# Mutating a minibinder against a Devosiaceae peptidase A2 domain protein

The starting design was a 91-residue minibinder aimed at a peptidase A2 domain-containing protein from Devosiaceae. All structures and binding outcomes here were computed, and none was measured experimentally.

Target sequence, possibly a single domain: MRCIPIRIEAIGLIVRMGLALPKSEGGKDNIHWIDALIDTGATHTSVSVEIAVAVSLPNVGEDEMITPAGRVAIDLFHGDLALDPDMPTLFRDRRLAGLIHRQPEFDAVLGMDMLSKGVLTFDGPAKTATFCW

Starting design: MEYLLSPARVDDARAALRLLRRHAREIFAEFGLTRLPSIEGLATVVNDDGPRFAFSLFDDDGGDDYFNYYVFVISSDGRLDRQFRRRRRRR

Structure prediction before any mutation:
């Protein structure tokens, strides 16, 4: 079982998440470490569109997202994800939503598709949070 | 399609942003725009061939059904890579 620390920030729980061009698409496990907001209310993991494009992640289609302003088209990307910068664990061939309209404090949202693979712990009195898988 | 925005080296995201702003009319003419859309996000990513400066831009035309966003990448050699455009749909 591997565990990583989660930073408790004013905006929420922030974890380091790695992003790489999929090995199945010729990637070399060149991992780009970014900040992801933990969001149990998000069905899908997402990454900012500018980062996805800059890393050259394949754009594999689009989907619709329901917002207060209505349905919007979003881009879908394929990417490899990583956890634990010290000893990376790769999660291959993930489908990622293209995040738009984000706050500057994070680059991505780690959603239930990834969170369901492990145990998320938040201890308010101890002021600690961890994700273990 | 790649464009050369500057023969000079682009050292950081601020320099990349200045180039984007200077060339906005040319860059956005093929999209039918006359000015730089609002910048929503900025990232620097170091790939195998060096740093890239990525910008997401938002253009809300005030309509109920649609808005535009763009993702542009400027490389350290002054080229503009990866022009990327999407519209919001309303149902």
């Amino acid at each position: 079982m591997r565990c990583i620390p989660i930073r408790i920030e004013a905006i929420g729980l922030i974890v380091r998440m790695g992003l790489a061009l999929p090995k199945s698409e010729g990637g070399k496990d060149n991992i780009h470490w970014i900040d992801a907001l933990i969001d149990t209310g998000a069905t899908h993991t997402s990454v900012s569109v500018e980062i996805a494009v800059a890393v050259s992640l394949p754009n594999v289609g689009e989907d619709e997202m329901i917002t207060p302003a209505g349905r919007v088209a979003i881009d879908l990307f394929h990417g490899d994800l990583a956890l634990d910068p010290d000893m990376p664990t790769l999660f291959r061939d993930r489908r990622l939503a293209g995040l738009i309209h984000r706050q500057p404090e994070f680059d991505a949202v780690l959603g239930m598709d990834m969170l369901s693979k492990g145990v998320l712990t938040f201890d308010g009195p101890a002021k600690t949070a961890t994700f273990c898988w | 399609m790649e464009y050369l925005l500057s023969p000079a080296r682009v050292d950081d995201a601020r320099a990349a942003l200045r180039l984007l702003r200077r060339h906005a009319r040319e860059i956005f003419a093929e999209f039918g725009l006359t000015r730089l859309p609002s910048i929503e996000g900025l990232a620097t990513v170091v790939n195998d061939d060096g740093p890239r400066f990525a910008f997401s831009l938002f253009d809300d035309d005030g309509g109920d059904d649609y808005f535009n966003y763009y993702v542009f990448v400027i490389s350290s050699d002054g080229r503009l890579d990866r022009q990327f455009r999407r519209r919001r749909r309303r149902r």

The binder laid three strands and a loop across the target helix running from V49 to V55. Binder V45, A54, V71, R82 and F84 rested against this helix, and S56 hydrogen-bonded to its E50. Nearby, binder Y69 and R86 bonded to target D75, while F67 and F58 touched target I100 and H101, respectively.

A script chose the mutations, which always refer to binder residues. Each round was built on and compared with the working design, the best so far.

## Round 1: V45F, V46Q, F67T

Modelled with the target, the V45F, V46Q, F67T variant was seemingly a weaker binder, and it was dropped. It could not be placed reliably. Loop residue V45 had nestled against target H32, A54 and V55, where phenylalanine may be too bulky. Threonine also removed the ring that had covered target I100.

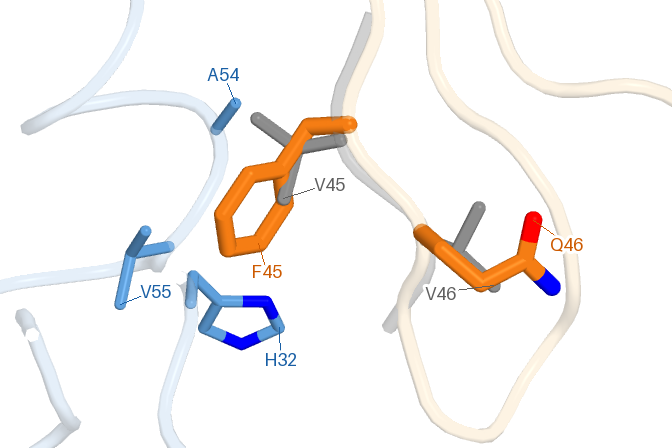
V45F and V46Q near target H32, A54 and V55, with old side chains gray, new ones orange and target residues blue. Throughout, dashed lines are the polar contacts of just the one model drawn; the description keeps to bonds found in a majority of the models.

## Round 2: A54E, F58P, R82F

A54E, F58P and R82F together were predicted to be highly unfavorable and were discarded. No dependable pose emerged. Glutamate at 54 would put a negative charge beside target E50, proline could disrupt the first strand where F58 had met target H101, and R82F altered a contact with target V53.

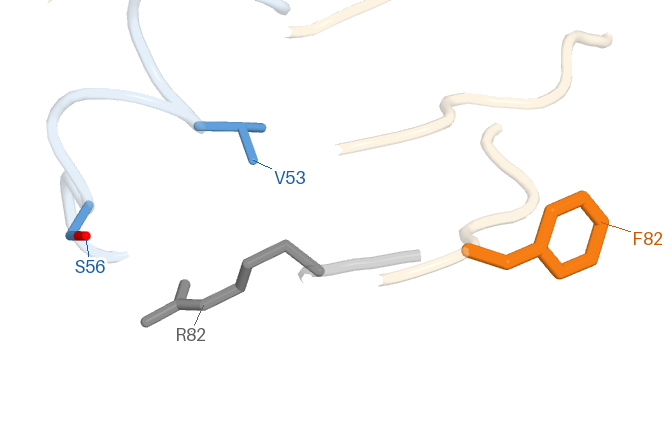
R82F, laid onto the earlier pose, with target V53 and S56.

## Round 3: F55N, R87M

After F55N and R87M, the modelled interface was plausibly far less stable, so neither was kept. The pose became uncertain, yet neither strand residue had steadily touched the target. Contacts do not explain this, although losing F55 might have unsettled the binder's own fold.

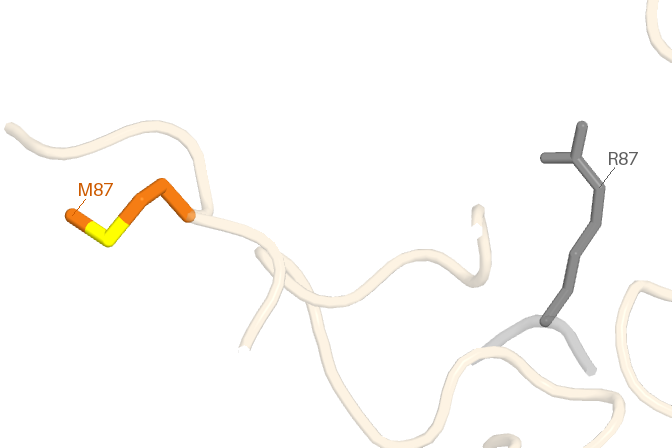
R87M, laid onto the earlier pose, with no target residue close enough to draw.

## Round 4: V46K, F84L

V46K with F84L was predicted to leave the binder about as able to bind, and the working design stood. Lysine only grazed target N30 and H32, as valine had. Leucine in the third strand kept target V53 but gave up V49, N59 and D75. Binder V73 also reached target V53, perhaps compensating.

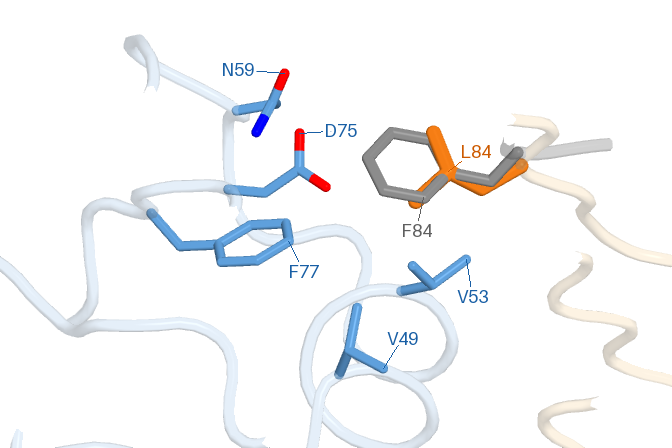
F84L with target V49, V53, N59, D75 and F77.

## Round 5: D48A, R52V

It would seem that D48A and R52V left predicted affinity about where it was, and they were not adopted. Alanine lost the hydrogen bond to target N30. Valine traded bonds to target S56 and the A54 backbone for nonpolar contact with that alanine. These polar links therefore looked dispensable.

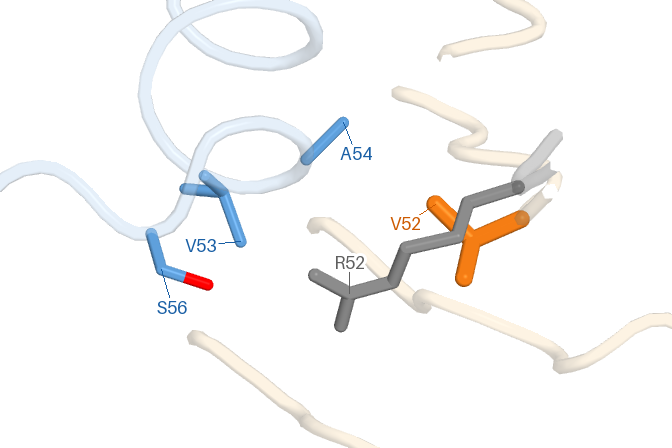
R52V with target V53, A54 and S56.

## Round 6: S56I, F84S

S56I and F84S were expected to weaken the complex greatly and were rejected. The binder had no trustworthy placement. Isoleucine cannot reproduce serine's hydrogen bond to target E50, and serine at 84 offers little cover for target V49 and V53. Either loss could have been responsible.

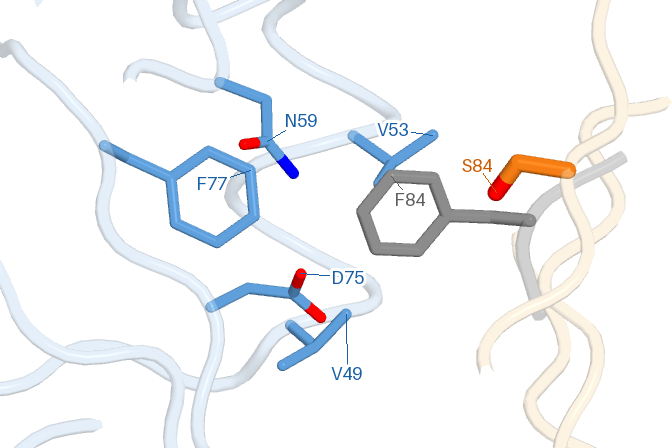
F84S with target V49, V53, N59, D75 and F77.

## Round 7: D48N, R86Y

The modelled D48N, R86Y variant was seemingly a much weaker binder and was set aside. Its position was unresolved. Since D48 had been replaced without evident cost in round 5, the likelier cause was tyrosine's inability to form R86's salt bridge with target D75.

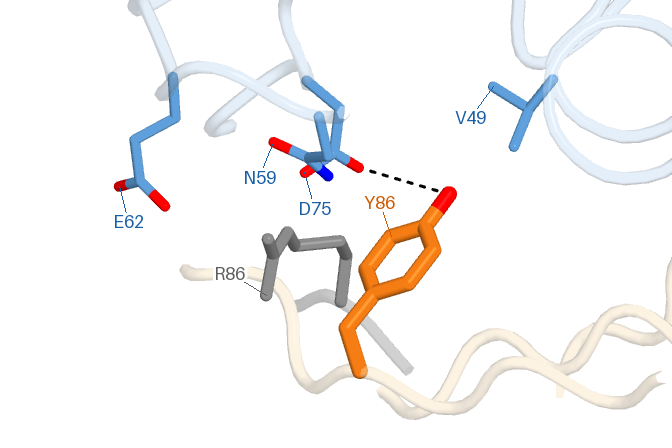
R86Y with target V49, N59, E62 and D75.

## Round 8: A43K, V45W, R86N

A43K, V45W and R86N were computed to be unfavorable and went no further. Again the pose was unreliable. The mutations put a charge where alanine had touched target I51, a large ring at the snug V45 site, and a neutral side chain opposite target D75.

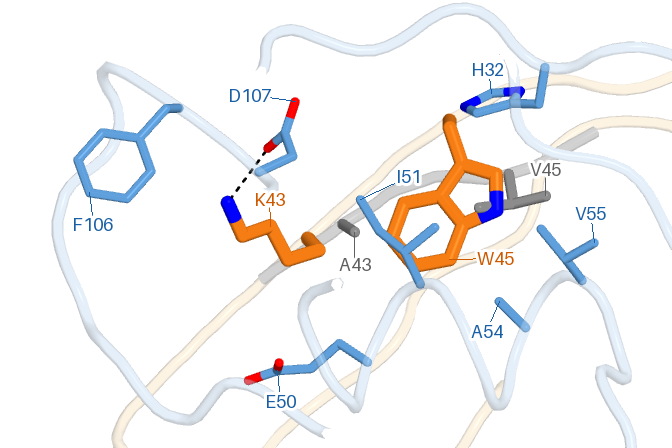
A43K and V45W with target H32, E50, I51, A54, V55, F106 and D107.

## Round 9: T44V, A54P

With T44V and A54P, the predicted interface was plausibly more stable, and this became the working design. Position 44 made no lasting contact either way. Proline kept alanine's contact with target E50 and also reached target A54, so its compact ring may fit the helix more closely. Binder Q83 gained contact with target V53, while A43 left target I51.

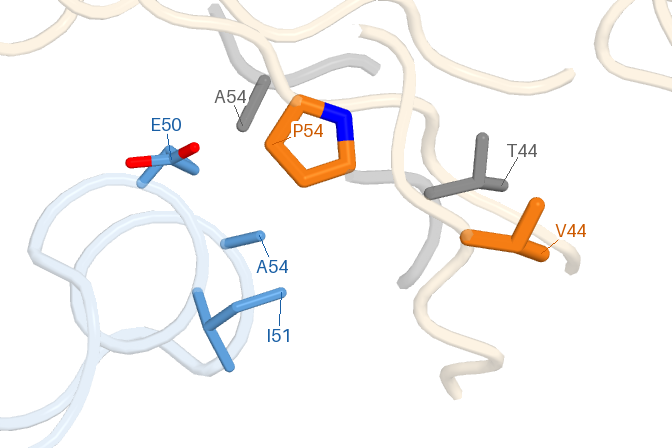
A54P and T44V with target E50, I51 and A54.

## Round 10: P54N, F58V, F84M

P54N, F58V and F84M were predicted to leave the binder far less able to bind and were dropped. No convincing complex formed. Three rings had gone at once: proline from the target helix, F58 from target I100 and H101, and F84 from target V49, V53 and D75. Their effects could not be separated.

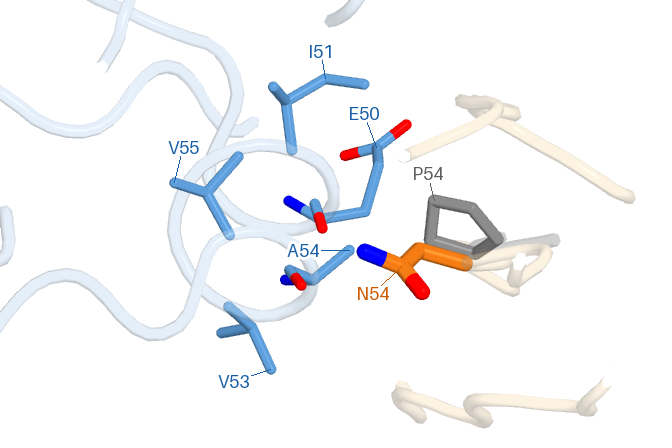
P54N, laid onto the earlier pose, with target E50, I51, V53, A54 and V55.

## Round 11: Y69I, R86K, R88M

Y69I, R86K and R88M appeared to lower predicted affinity sharply and were not kept. The pose was in doubt. In the working design all three original residues bonded to target D75, and R88 also paired with target E62. Only lysine retained a charge, so this acidic patch was probably left poorly matched.

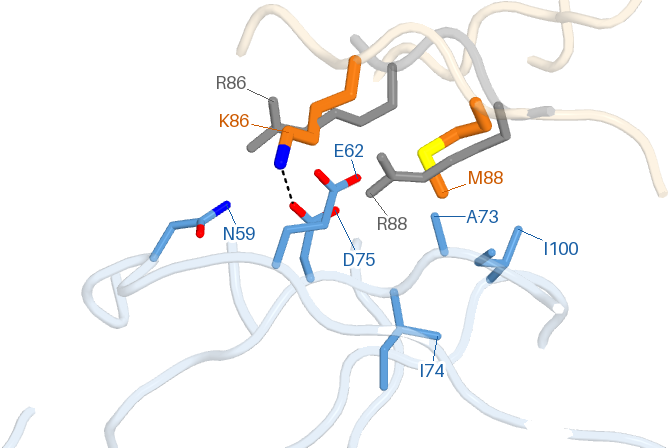
R88M and R86K with target N59, E62, A73, I74, D75 and I100.

## Round 12: G41A, N47G, P54A

G41A, N47G and P54A were expected to weaken the complex and were discarded. Glycine lost N47's hydrogen bond to the backbone of target A54, and alanine at 54 retained only target E50. A41 merely brushed that glutamate. The binder shifted and formed new links to target D107 and H101, apparently without making up the difference.

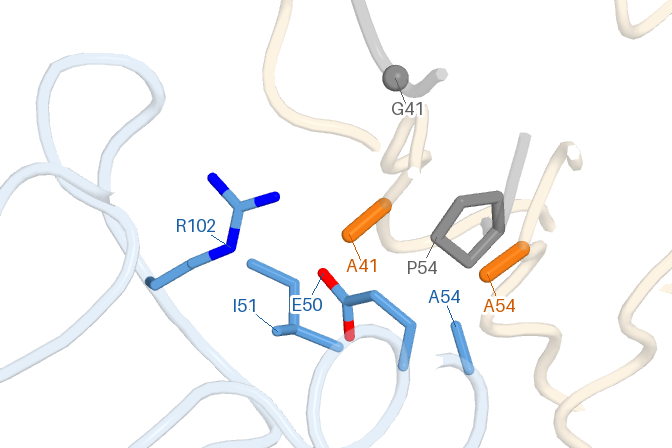
P54A and G41A with target E50, I51, A54 and R102.

## Round 13: E2R, P54A

In the model, the E2R, P54A variant was seemingly a weaker binder, and it was rejected. Position 2 had no stable target contact, which pointed toward the lost proline. Alanine again missed target A54, and binder Y69 left target V49, although V73 and R82 gained contacts.

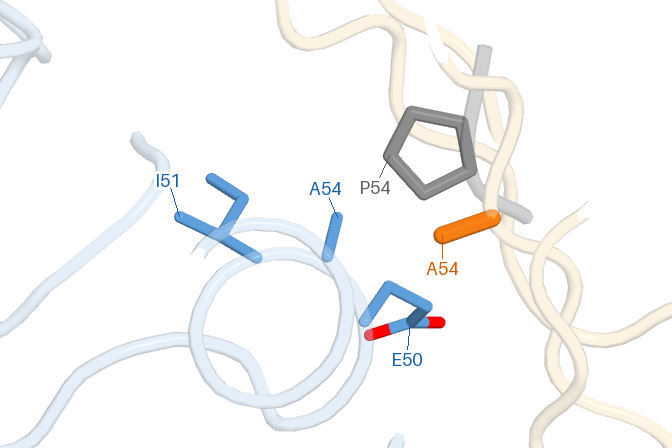
P54A with target E50, I51 and A54.

## Round 14: F84Y, R88Y, R89F

F84Y, R88Y and R89F were predicted to be favorable and were carried forward. Y84 preserved the ring's contacts with target V49 and V53 and added a hydrogen bond to target D75, suiting a spot where nonpolar and acidic surfaces meet. Y88 exchanged salt bridges with target E62 and D75 for contact with target I100, so those bridges were evidently replaceable. F89 made no steady contact.

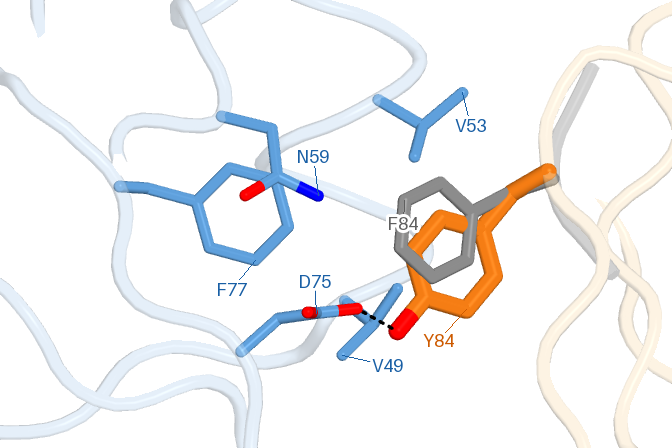
F84Y with target V49, V53, N59, D75 and F77.

## Round 15: L42D, R91Q

After L42D and R91Q, the computed interface was plausibly more stable, and both joined the working design. The terminal arginine had only skimmed target A69 and R71. Glutamine settled against A69 and hydrogen-bonded to the R71 backbone, perhaps helped by the loss of charge repulsion. D42 made no lasting contact, but binder N47 gained target V55 and S56, and D48 reached the backbone of target K28. Binder R52 lost its hydrogen bonds.

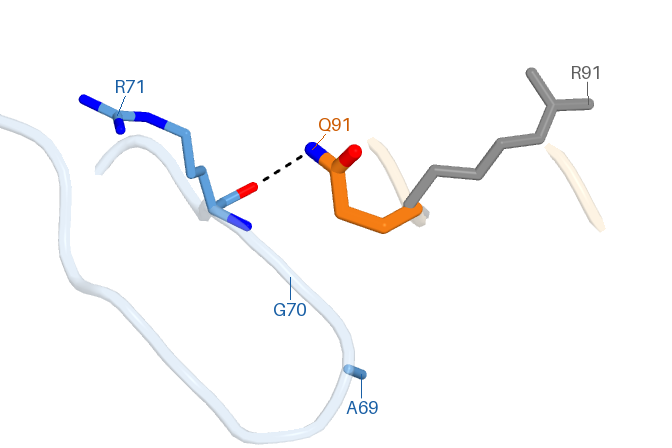
R91Q with target A69, G70 and R71.

## Round 16: P7G, P54A

P7G with P54A was predicted to leave the binder much less able to bind, and neither was retained. Position 7 had no steady contact. Alanine at 54 lost target A54, and binder N47 lost its hold on target A54, V55 and S56, suggesting that proline helped position the neighboring loop.

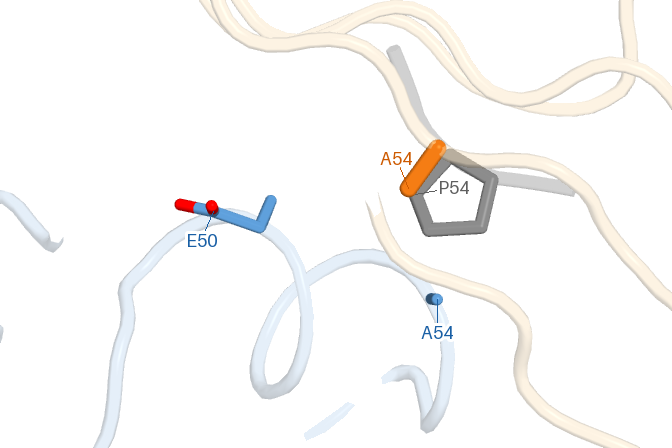
P54A with target E50 and A54.

## Round 17: P54A, Y88F

It would seem that P54A and Y88F left predicted affinity far lower, and they were dropped. Phenylalanine touched target I100 just as tyrosine had. Alanine, however, scarcely reached the target helix, and binder N47 lost the same contacts as in round 16, making P54A the likelier cause.

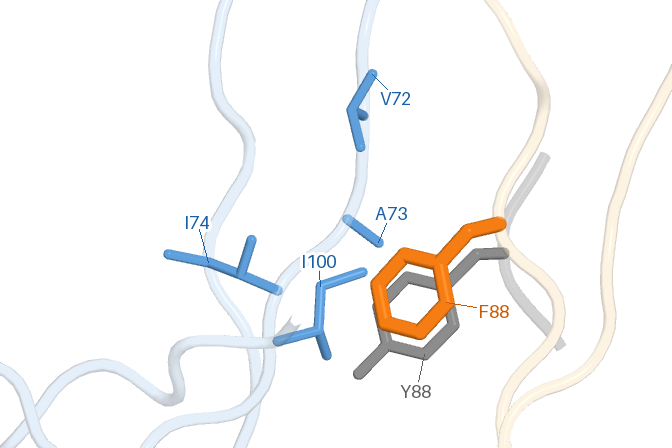
Y88F with target V72, A73, I74 and I100.

## Round 18: P7G, L57V, Q83A

P7G, L57V and Q83A were expected to strengthen the complex and were adopted. None of these positions held a steady target contact before or after, so any effect was presumably indirect. Binder V46 now lay against target N30, I31 and H32. The presence of P7G here also pointed to P54A as the problem in round 16.

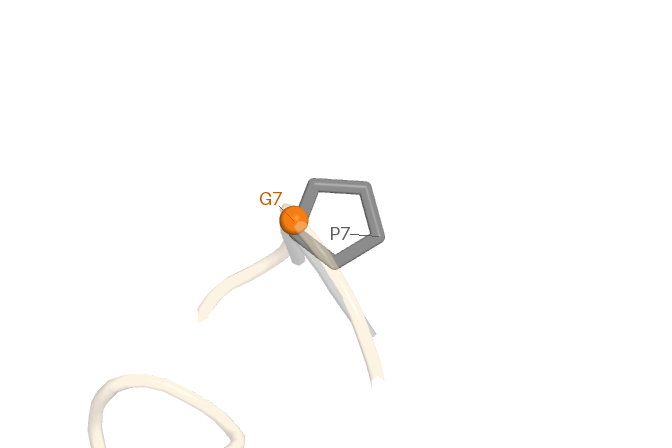
P7G, with no target residue close enough to draw.

## The final design

The round 18 design was the best overall, predicted to bind far better than the start and with a confidently modelled interface. It carried P7G, L42D, T44V, A54P, L57V, Q83A, F84Y, R88Y, R89F and R91Q.

Final design: MEYLLSGARVDDARAALRLLRRHAREIFAEFGLTRLPSIEGDAVVVNDDGPRFPFSVFDDDGGDDYFNYYVFVISSDGRLDRAYRRRYFRQ

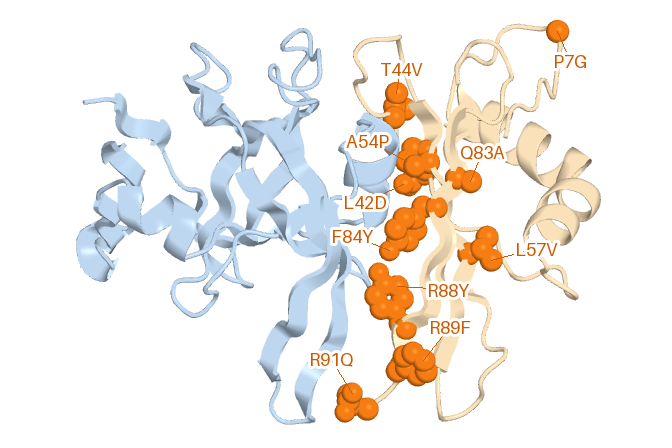
The final complex, with the target pale blue, the binder pale orange and side chains that differ from the start as orange spheres.

## What this target wants

The predictions favored close nonpolar cover of the target helix by binder V45, P54, V71 and V73. Proline at 54 had the most consistent support, since every variant that removed it fared worse, though it was never mutated alone. Beside target D75, they favored arginine at binder 86 and tyrosine at 84, which could both bond to the acid and cover target V49 and V53.

Around this core, the favored design placed aromatic residues at 58, 67, 69 and 88 against target I100 and H101. Hydrogen bonds came from binder N47 to the helix end, S56 to target E50, and Q91 to the backbone of target R71.

The predictions argued against large rings at binder 45, alanine, glutamate or asparagine at 54, serine at 84, and replacing R86. Because mutations always came in groups, each of these preferences remains an inference.